A site that mixes exposed hydrophobic side chains with charged ones poses a double problem: a binder has to cover the former without stripping the latter of water or polar partners. The target here, the flagellar transcriptional regulator FlhD from Paraburkholderia, presented such a surface, built mostly from helices. Nothing was assayed, and all structures and binding effects were predicted by a model.

Target sequence: MQDRTLTKKSDSLQAIAAFNQSYLLLAQRMLAEDREQAKRALGLSDSMATRICSLTASEIEVLAESSDVICQFRVDAAPGRA

Starting antibody Fv: VH: QVQLVQSGAEVKKPGSSVKVSCKASGGSIISMGISWVRQAPGQGLEWMGWIIALFDKTNYAQKFQGRVIITADESSNTAYMELNSLKSEDTAVYYCAKKTVLKDPKKGEKTSAAIGIWGQGTMVTVSS VL: DIVLTQTPLSLPVSLGDQASISCRSSQSLLDSNGDNYLHWYLQKPGQSPKLLIYKASNRLSGVPDRFSGSGSGTDFTLKISRVEAEDLGVYFCSQDVKRRPPTFGAGTKLELK

Modelled complex:
């Protein structure tokens, strides 16, 4: 029988890592297509956009696994300001 | 191919501060998680804290909270560890270290990571 | 914090002996993916630690196959099948379970009798 408590905690941590990786990969794709639109859509500063674009796939995997949830709900998702 | 090169040995008086540098090559420091680990003479390894500069996130071991400041500077590709209010017990070799990306054959193309790249160490001696 | 207890702390050997080093964790290091976040390092005198074994049983490229790691959960073992002079030094286990402070065992000094 598996340790259900540890397994549940590990499942949540693995889900956070997968979410972070998916976010970073999506951000890279959007920035490559239209940088300024991606910055507005994702609420990114120019410096963060540049840093995200510079990440390799391997770096993304390591950072995603090592981090808390890296995005949060935007309090104002209305166009023009975020 | 990432390498971490640290600043040279220092001799300090009690009550002063030390700031050790860790310059990265073969990759950008902002995309790395950099840990600082120390080792007193003849003793084991003690993790002090970590920085992920991309997320502007630091995490300090409870023992060092309030005395240690870990930073990173993208333009110089260098991480720093500053330890304040030095005591003789702080005499140690201080290492910066990062996780290395490792293949996991059992998991196909999925990668693994463990601390695998260490700086050469910086001896800090605290004495009167 | 997760405590790693190594035994023995000192292991005198003759060259060619088999060596076995134990690392016991205060909490399970096994995650839901089946990974054990337990690693083994060798530190030779005057050098920084070098990674030998990651995730309990995987040898880093370039590490001789006389080194093997085993165990899961809370109990882990590093074995050296035939000790050579270059293997002498201090062996540390380390854990880096996600979102927890990393910790190290106290070390096992592998030394000549």
């Amino acid at each position: 029988m598996q340790d259900r408590t540890l397994t549940k905690k590990s499942d949540s941590l693995q889900a956070i890592a997968a979410f972070n990786q998916s976010y970073l990969l999506l951000a890279q794709r959007m920035l490559a297509e239209d940088r300024e639109q991606a910055k507005r859509a994702l609420g990114l500063s120019d410096s963060m956009a540049t840093r995200i674009c510079s990440l390799t796939a391997s770096e993304i995997e390591v950072l995603a696994e090592s981090s808390d949830v890296i995005c949060q709900f935007r309090v104002d998702a209305a166009p023009g300001r975020a | 191919q990432v390498q971490l090169v640290q600043s040279g040995a220092e001799v300090k008086k009690p009550g002063s501060s030390v700031k050790v540098s860790c310059k990265a090559s073969g990759g950008s420091i902002i995309s790395m998680g950099i840990s600082w680990v120390r080792q007193a003479p003849g003793q084991g390894l003690e993790w002090m804290g970590w920085i992920i500069a991309l997320f502007d996130k630091t995490n300090y071991a409870q023992k060092f909270q309030g005395r240690v400041i870990i930073t990173a500077d993208e333009s110089s590709n260098t991480a720093y560890m500053e330890l304040n209010s030095l005591k003789s017990e702080d005499t140690a070799v201080y290492y910066c270290a990062k996780k290395t990306v490792l293949k996991d054959p059992k998991k196909g193309e999925k990668t693994s990571a463990a601390i695998g790249i260490w700086g050469q160490g910086t001896m800090v001696t605290v004495s009167s | 914090d997760i405590v790693l207890t190594q035994t023995p702390l000192s292991l005198p050997v003759s060259l060619g002996d088999q060596a076995s080093i134990s690392c016991r964790s205060s909490q399970s290091l096994l995650d839901s993916n089946g990974d054990n976040y337990l690693h083994w390092y060798l530190q030779k005198p005057g050098q920084s630690p070098k990674l030998l074994i990651y995730k309990a049983s995987n040898r880093l490229s370039g590490v001789p196959d006389r080194f093997s790691g085993s165990g899961s959960g809370t109990d882990f073992t590093l074995k050296i099948s035939r000790v050579e002079a270059e293997d002498l030094g201090v062996y540390f286990c380390s854990q880096d379970v996600k979102r927890r402070p990393p910790t190290f065992g106290a070390g096992t000094k592998l030394e000549l009798k």

Residues were numbered sequentially along each chain. The starting design, which could not be placed reliably on the target, served as the initial running best.

In the heavy-chain Phe55Met and Lys57Arg variant, the predicted interaction with the target was weakened. Both CDR-H2 positions kept their broad character, one hydrophobic and one basic, but there was no dependable pose to explain the loss.

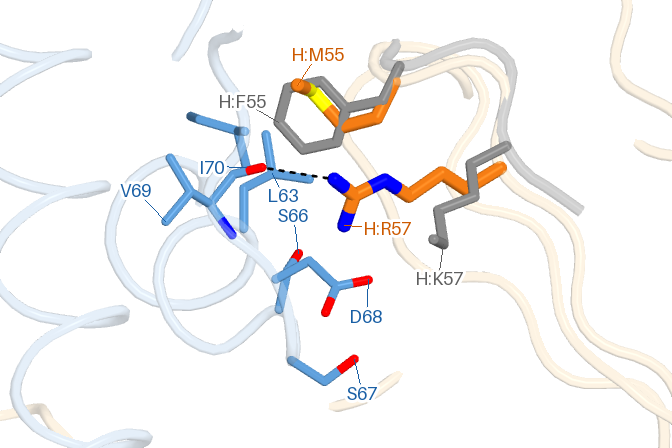
Heavy-chain Phe55Met and Lys57Arg (old side chains gray, new ones orange) are shown with target residues (blue) including Leu63, Asp68 and Ile70. Each close-up shows one of several predicted models, with close polar atoms joined by dashes; the text follows the consensus of the predictions, so the two can differ.

If heavy-chain Val101Asn and light-chain Ser28Gln, Asp31Gln and Asn33Gly were made, the binder was expected to bind worse. CDR-H3 became more polar and CDR-L1 lost a charge, while the binding geometry stayed unresolved.

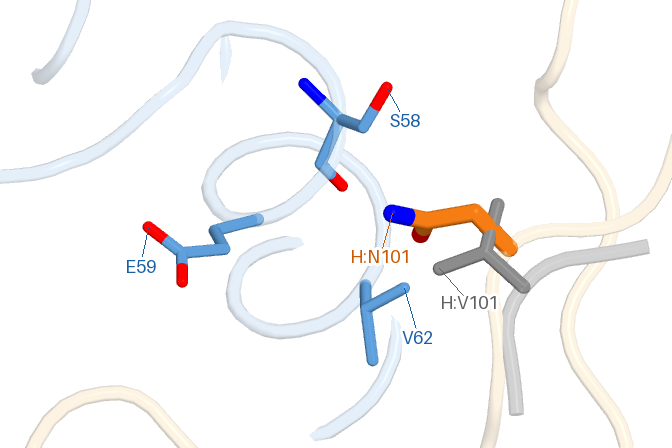
Heavy-chain Val101Asn is shown with target Ser58, Glu59 and Val62.

When heavy-chain Ala53Val and light-chain Arg100Met were made, predicted recognition deteriorated. These enlarged a CDR-H2 side chain and removed a CDR-L3 charge, again without yielding interpretable contacts.

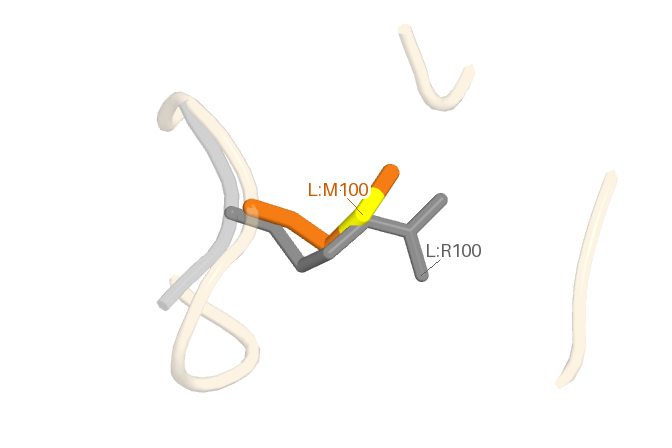
Light-chain Arg100Met is shown with the old binder overlaid on the new pose and no target residue nearby.

With heavy-chain Val101Ala and Ala113Val, the modelled complex seemed far more tightly bound, and this became the running best. A credible pose emerged, with Ala101 of CDR-H3 against target Ser58 and Glu61, and Val113 of the same loop against target Val62 and Glu65. Shifting bulk between the two positions probably let the loop fit the helix, where even glutamates offer nonpolar carbons, although neither substitution was tested alone.

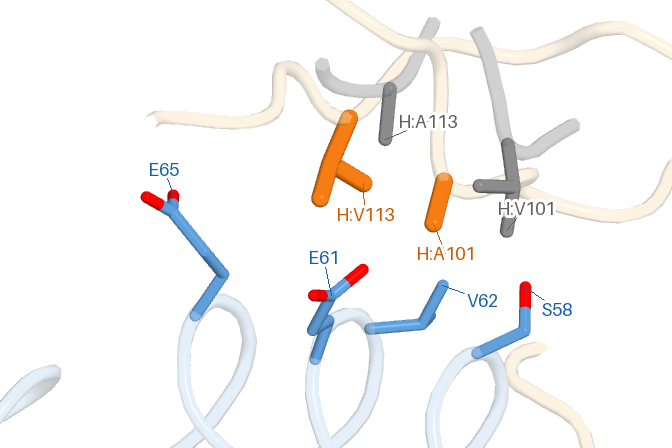
Heavy-chain Val101Ala and Ala113Val are shown with target Ser58, Glu61, Val62 and Glu65.

In the variant combining heavy-chain Thr100Ser and Asp104His with light-chain Arg99Asp, the computed interaction was strengthened, and all three were carried forward. The light-chain arginine had formed a salt bridge with target Asp68. Aspartate paired with target Lys9 instead and kept contact with target Leu13, though it lay near the like charge of Asp68. The heavy-chain positions made little or no contact, so the new pairing was a plausible but unproven cause.

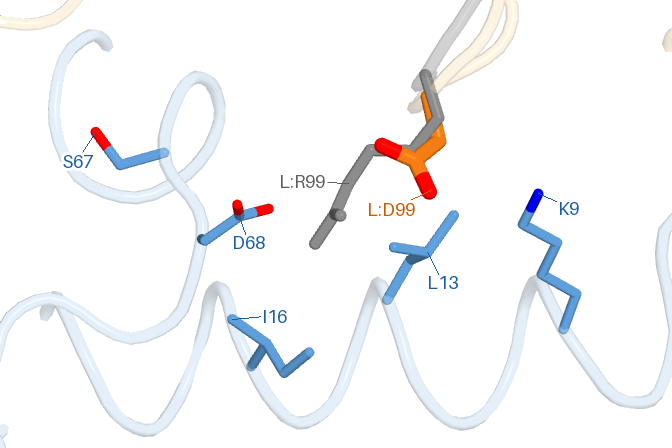
Light-chain Arg99Asp is shown with target Lys9, Leu13 and Asp68.

If heavy-chain Ala101Val and light-chain Lys98Leu, Asp99Tyr and Pro102Leu were made, the binder was predicted to bind far worse. The light chain gave up its salt bridges to target Glu65 and Lys9. Added packing and a tyrosine hydrogen bond to the backbone of target Ser67 apparently did not compensate, and the restored heavy-chain valine may also have hurt.

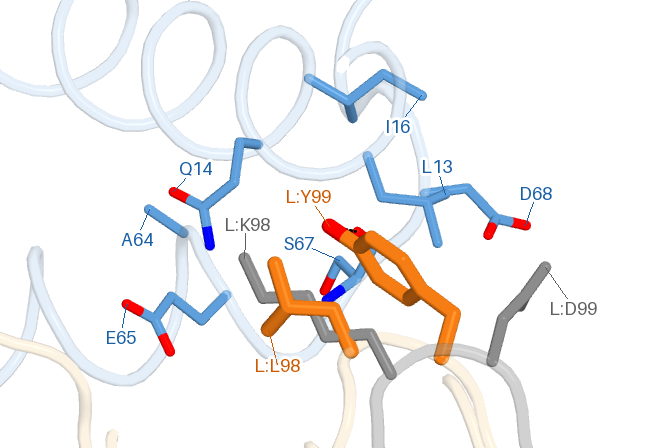
Light-chain Asp99Tyr and Lys98Leu are shown with target Leu13, Gln14, Glu65 and Ser67.

When heavy-chain Ile30Thr, Lys57Tyr and Val113Thr were made with light-chain Arg100Leu, predicted recognition deteriorated sharply, and no reliable pose remained. Heavy-chain Lys57 had paired with target Asp68, while Ile30 and Val113 on that chain had supplied nonpolar packing. Removing the charge or bringing hydroxyl groups into that packing could have been responsible.

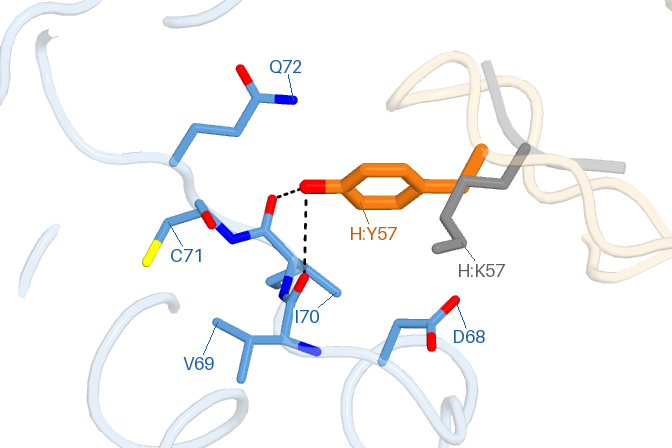
Heavy-chain Lys57Tyr is shown with target Asp68, Val69 and Ile70.

With heavy-chain Ile30Trp, Ser100Gly and Thr111Ser plus light-chain Asp31Ile, the modelled complex seemed much more loosely bound, and its arrangement became uncertain. Heavy-chain Thr111 had hydrogen-bonded to target Glu61, and light-chain Asp31 to target Gln14. An isoleucine side chain cannot make the latter bond, and tryptophan may have been too large beside target Arg51.

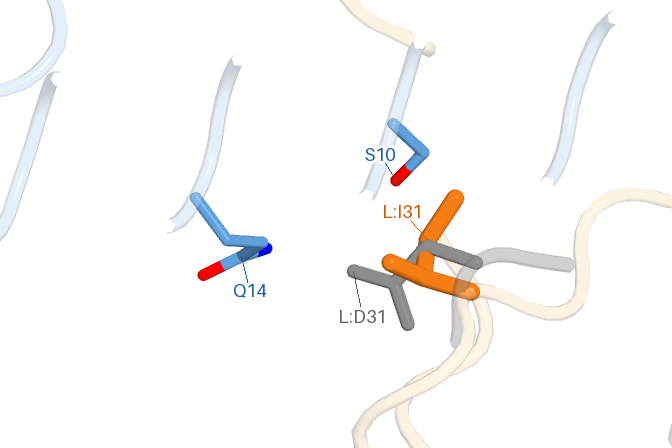
Light-chain Asp31Ile is shown with target Ser10 and Gln14.

In the heavy-chain Ser31Thr, Gly33Arg, Lys99Tyr and Gly108Pro variant, the predicted interaction was strengthened, giving a new running best. Where serine had rested against target Glu59, threonine hydrogen-bonded to it and reached target Leu55. Arginine packed against target Val62, which glycine had only grazed. Tyrosine gave up lysine's hydrogen bond to target Ser66, and proline made no lasting contact, so the two CDR-H1 substitutions offered the most visible explanation, though neither was isolated.

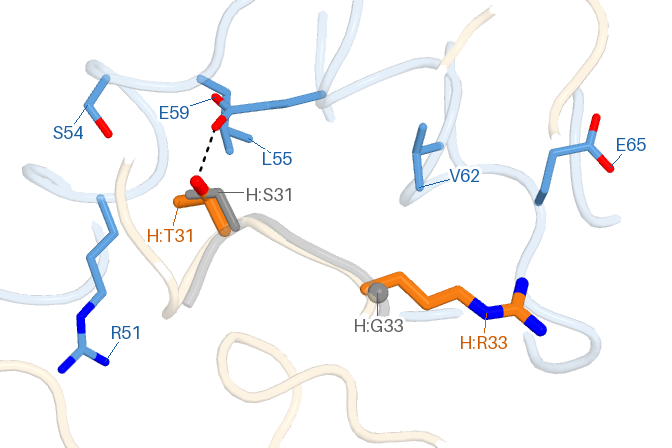
Heavy-chain Ser31Thr and Gly33Arg are shown with target Leu55, Glu59 and Val62.

If heavy-chain Ile30Val, Tyr99Lys and Val113Ile were made with light-chain Lys98Gly, the binder was expected to bind worse. The two aliphatic replacements kept their predecessors' partners, but glycine lost both the salt bridge to target Glu65 and the packing against target Leu13. Losing that dual role of lysine, a charged tip on a nonpolar stem, was a likely cost.

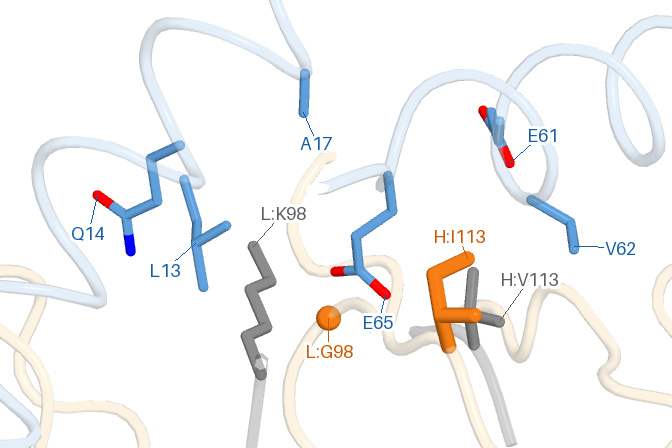
Heavy-chain Val113Ile and light-chain Lys98Gly are shown with target Leu13, Val62 and Glu65.

When heavy-chain Phe55Leu and Val113Pro were made, computed recognition deteriorated greatly. Phenylalanine had spanned target Leu63 and Ile70, whereas leucine reached only Ile70. Proline retained valine's partners but may have distorted the CDR-H3 backbone.

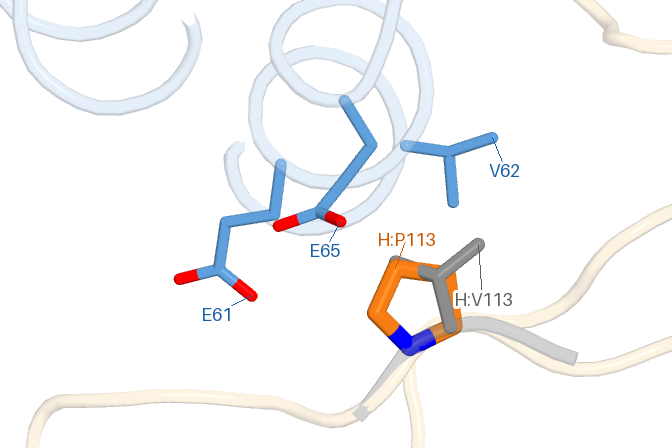
Heavy-chain Val113Pro is shown with target Glu61, Val62 and Glu65.

With heavy-chain Leu54Phe and Val113Leu plus light-chain Asp99Val, the modelled complex seemed far more loosely bound. Phenylalanine added contact with target Leu63, and the light-chain valine with target Leu6. However, the salt bridge to target Lys9 disappeared, as did the hydrogen bond from light-chain Ser32 to target Gln14. Extra hydrophobic contact appeared a poor exchange for these polar links.

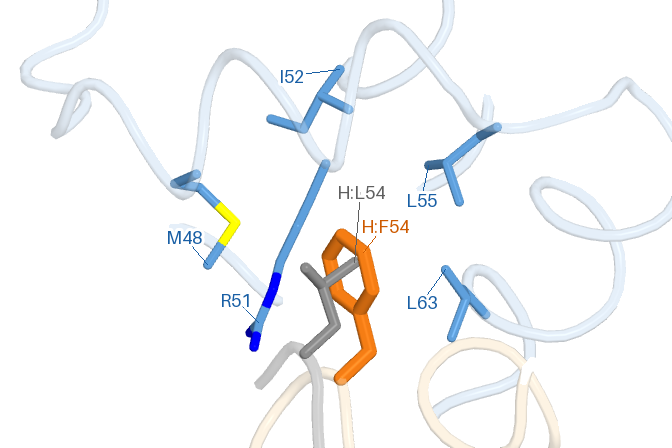
Heavy-chain Leu54Phe is shown with target Met48, Arg51, Leu55 and Leu63.

In the heavy-chain Ile52Leu, Phe55Ser and Ala101Met variant, the predicted interaction was severely weakened, and the binder could no longer be placed with confidence. Serine removed the ring that had covered target Leu63 and Ile70, while methionine probably needed more room than alanine had occupied beside target Ser58 and Glu61.

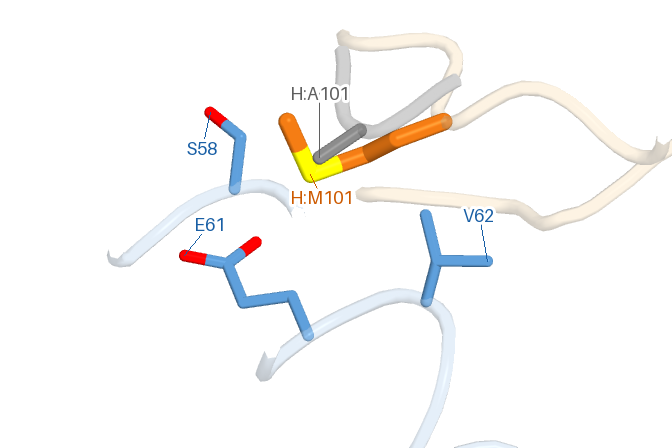
Heavy-chain Ala101Met is shown with target Ser58, Glu61 and Val62.

If heavy-chain Leu54Gln and Ala101Pro were made with light-chain Ser32Asn and Asn33Ser, the binder was predicted to bind much worse, without a trustworthy pose. The leucine had lain against target Met48, Arg51 and Leu55, a largely nonpolar patch that presumably suited glutamine less. The light-chain pair had hydrogen-bonded to target Gln14, so several anchors were altered together.

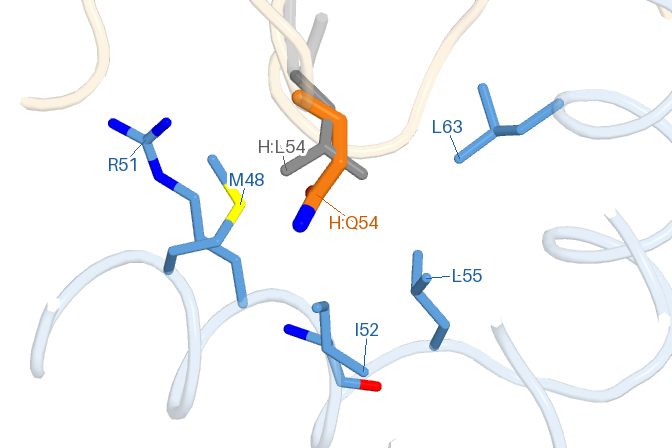
Heavy-chain Leu54Gln is shown with target Met48, Arg51 and Leu55.

When heavy-chain Ser28Asp and Lys57Ile were made with light-chain Asp31Tyr and Asp99Leu, predicted recognition deteriorated. The salt bridges to target Asp68 and Lys9 were lost, along with CDR-L1 hydrogen bonds to target Gln14. Tyrosine bonded to the backbone of target Ser10 and CDR-H2 gained packing, which may have softened the loss.

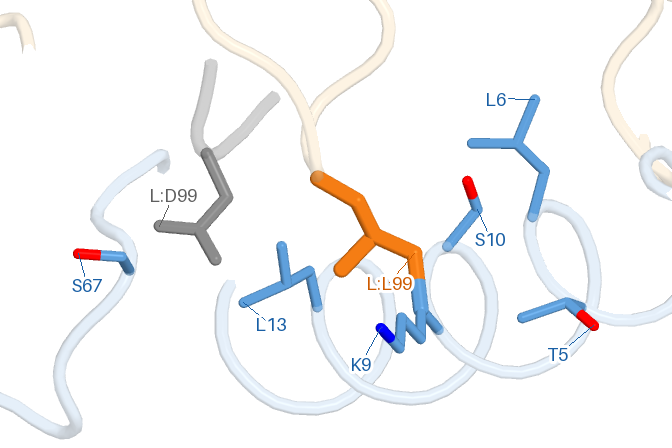
Light-chain Asp99Leu is shown with target Lys9, Leu13 and Ser67.

With heavy-chain Phe55Tyr and Val113Leu plus light-chain Asp31Thr, the computed complex seemed more loosely bound. Tyrosine kept the ring contacts and added a hydrogen bond to the backbone of target Leu63. Yet heavy-chain Lys57 lost its salt bridge to target Asp68, and threonine did not reproduce the bond to target Gln14, suggesting that losses elsewhere outweighed the local gain.

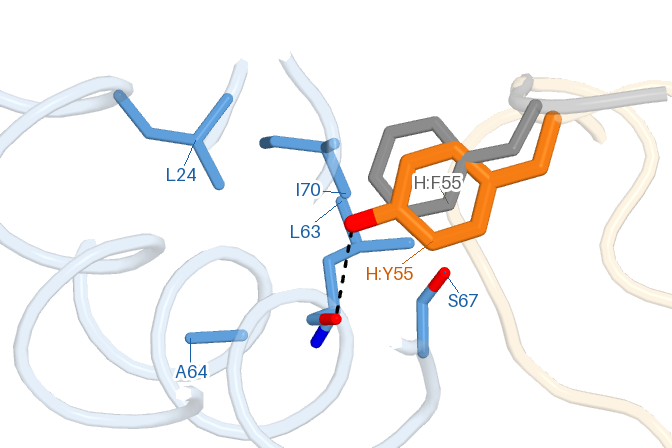
Heavy-chain Phe55Tyr is shown with target Leu63, Ser67 and Ile70.

In the variant combining heavy-chain Ala101Val and Val113Ala with light-chain Leu60Ala, the predicted interaction was greatly weakened. This reversed the earlier CDR-H3 exchange. Heavy-chain Ala113 lost target Glu65 and only brushed target Val62, while heavy-chain Val101 gained no new partners. Since the light-chain position made no stable contact, the result supported the importance of that exchange.

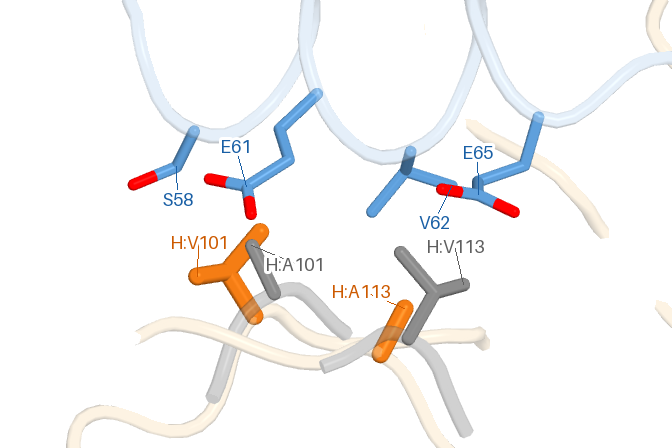
Heavy-chain Ala101Val and Val113Ala are shown with target Ser58, Glu61, Val62 and Glu65.

If heavy-chain Arg33His and Ile52Trp were made with light-chain Asn33Gln, the binder was expected to bind far worse. Histidine scarcely reached target Val62, but tryptophan packed against target Leu63, Glu65 and Ser66, and glutamine kept the hydrogen bond to target Gln14. The contacts did not readily explain so large a decline.

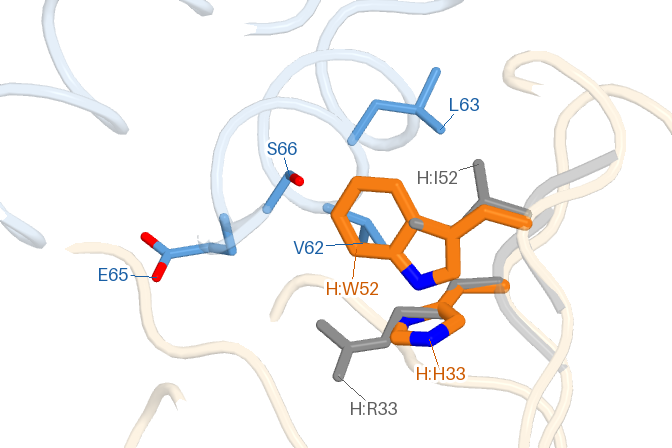
Heavy-chain Ile52Trp and Arg33His are shown with target Val62, Leu63, Glu65 and Ser66.

The best design overall carried heavy-chain Ser31Thr, Gly33Arg, Lys99Tyr, Thr100Ser, Val101Ala, Asp104His, Gly108Pro and Ala113Val, together with light-chain Arg99Asp. It was predicted to bind far better than the starting design, with moderate confidence in its interface.

Final sequence: VH: QVQLVQSGAEVKKPGSSVKVSCKASGGSIITMRISWVRQAPGQGLEWMGWIIALFDKTNYAQKFQGRVIITADESSNTAYMELNSLKSEDTAVYYCAKYSALKHPKKPEKTSVAIGIWGQGTMVTVSS VL: DIVLTQTPLSLPVSLGDQASISCRSSQSLLDSNGDNYLHWYLQKPGQSPKLLIYKASNRLSGVPDRFSGSGSGTDFTLKISRVEAEDLGVYFCSQDVKDRPPTFGAGTKLELK

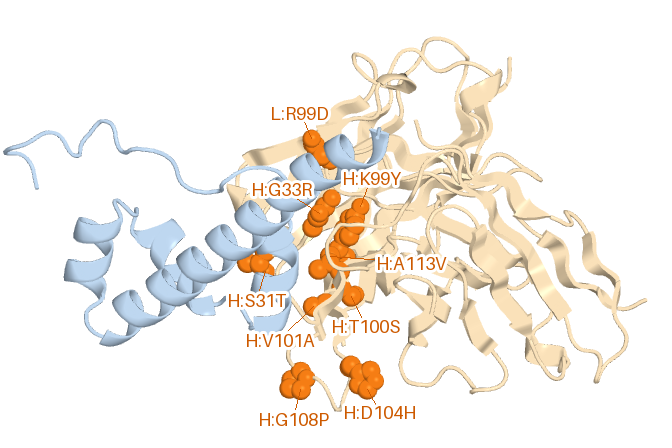
The whole final complex is shown with the target pale blue, the binder pale orange and side chains that differ from the start as orange spheres.

The predictions favored compact heavy-chain side chains against the target helix from Ser58 to Glu65: a small one at 101, as in alanine, and valine at 113. Alongside these, they favored hydrophobic heavy-chain Leu54 against target Met48 and Leu55, and aromatic heavy-chain Phe55 across target Leu63 and Ile70. Heavy-chain Ile30, Thr31 and Arg33 extended the interface to target Arg51, Glu59 and Val62, respectively.

Around that packing, the preferred design matched charges. Heavy-chain Lys57 and framework Glu74 met target Asp68 and Arg51, while light-chain Lys98 and Asp99 met target Glu65 and Lys9. Short polar side chains at light-chain 31 to 33 hydrogen-bonded to target Gln14. Because substitutions always came in groups, each positional preference remained an inference. Taken together, the predictions argued against enlarging heavy-chain 101, replacing the valine at heavy-chain 113, making heavy-chain 54 or 55 polar, or trading salt bridges and hydrogen bonds for more hydrophobic contact.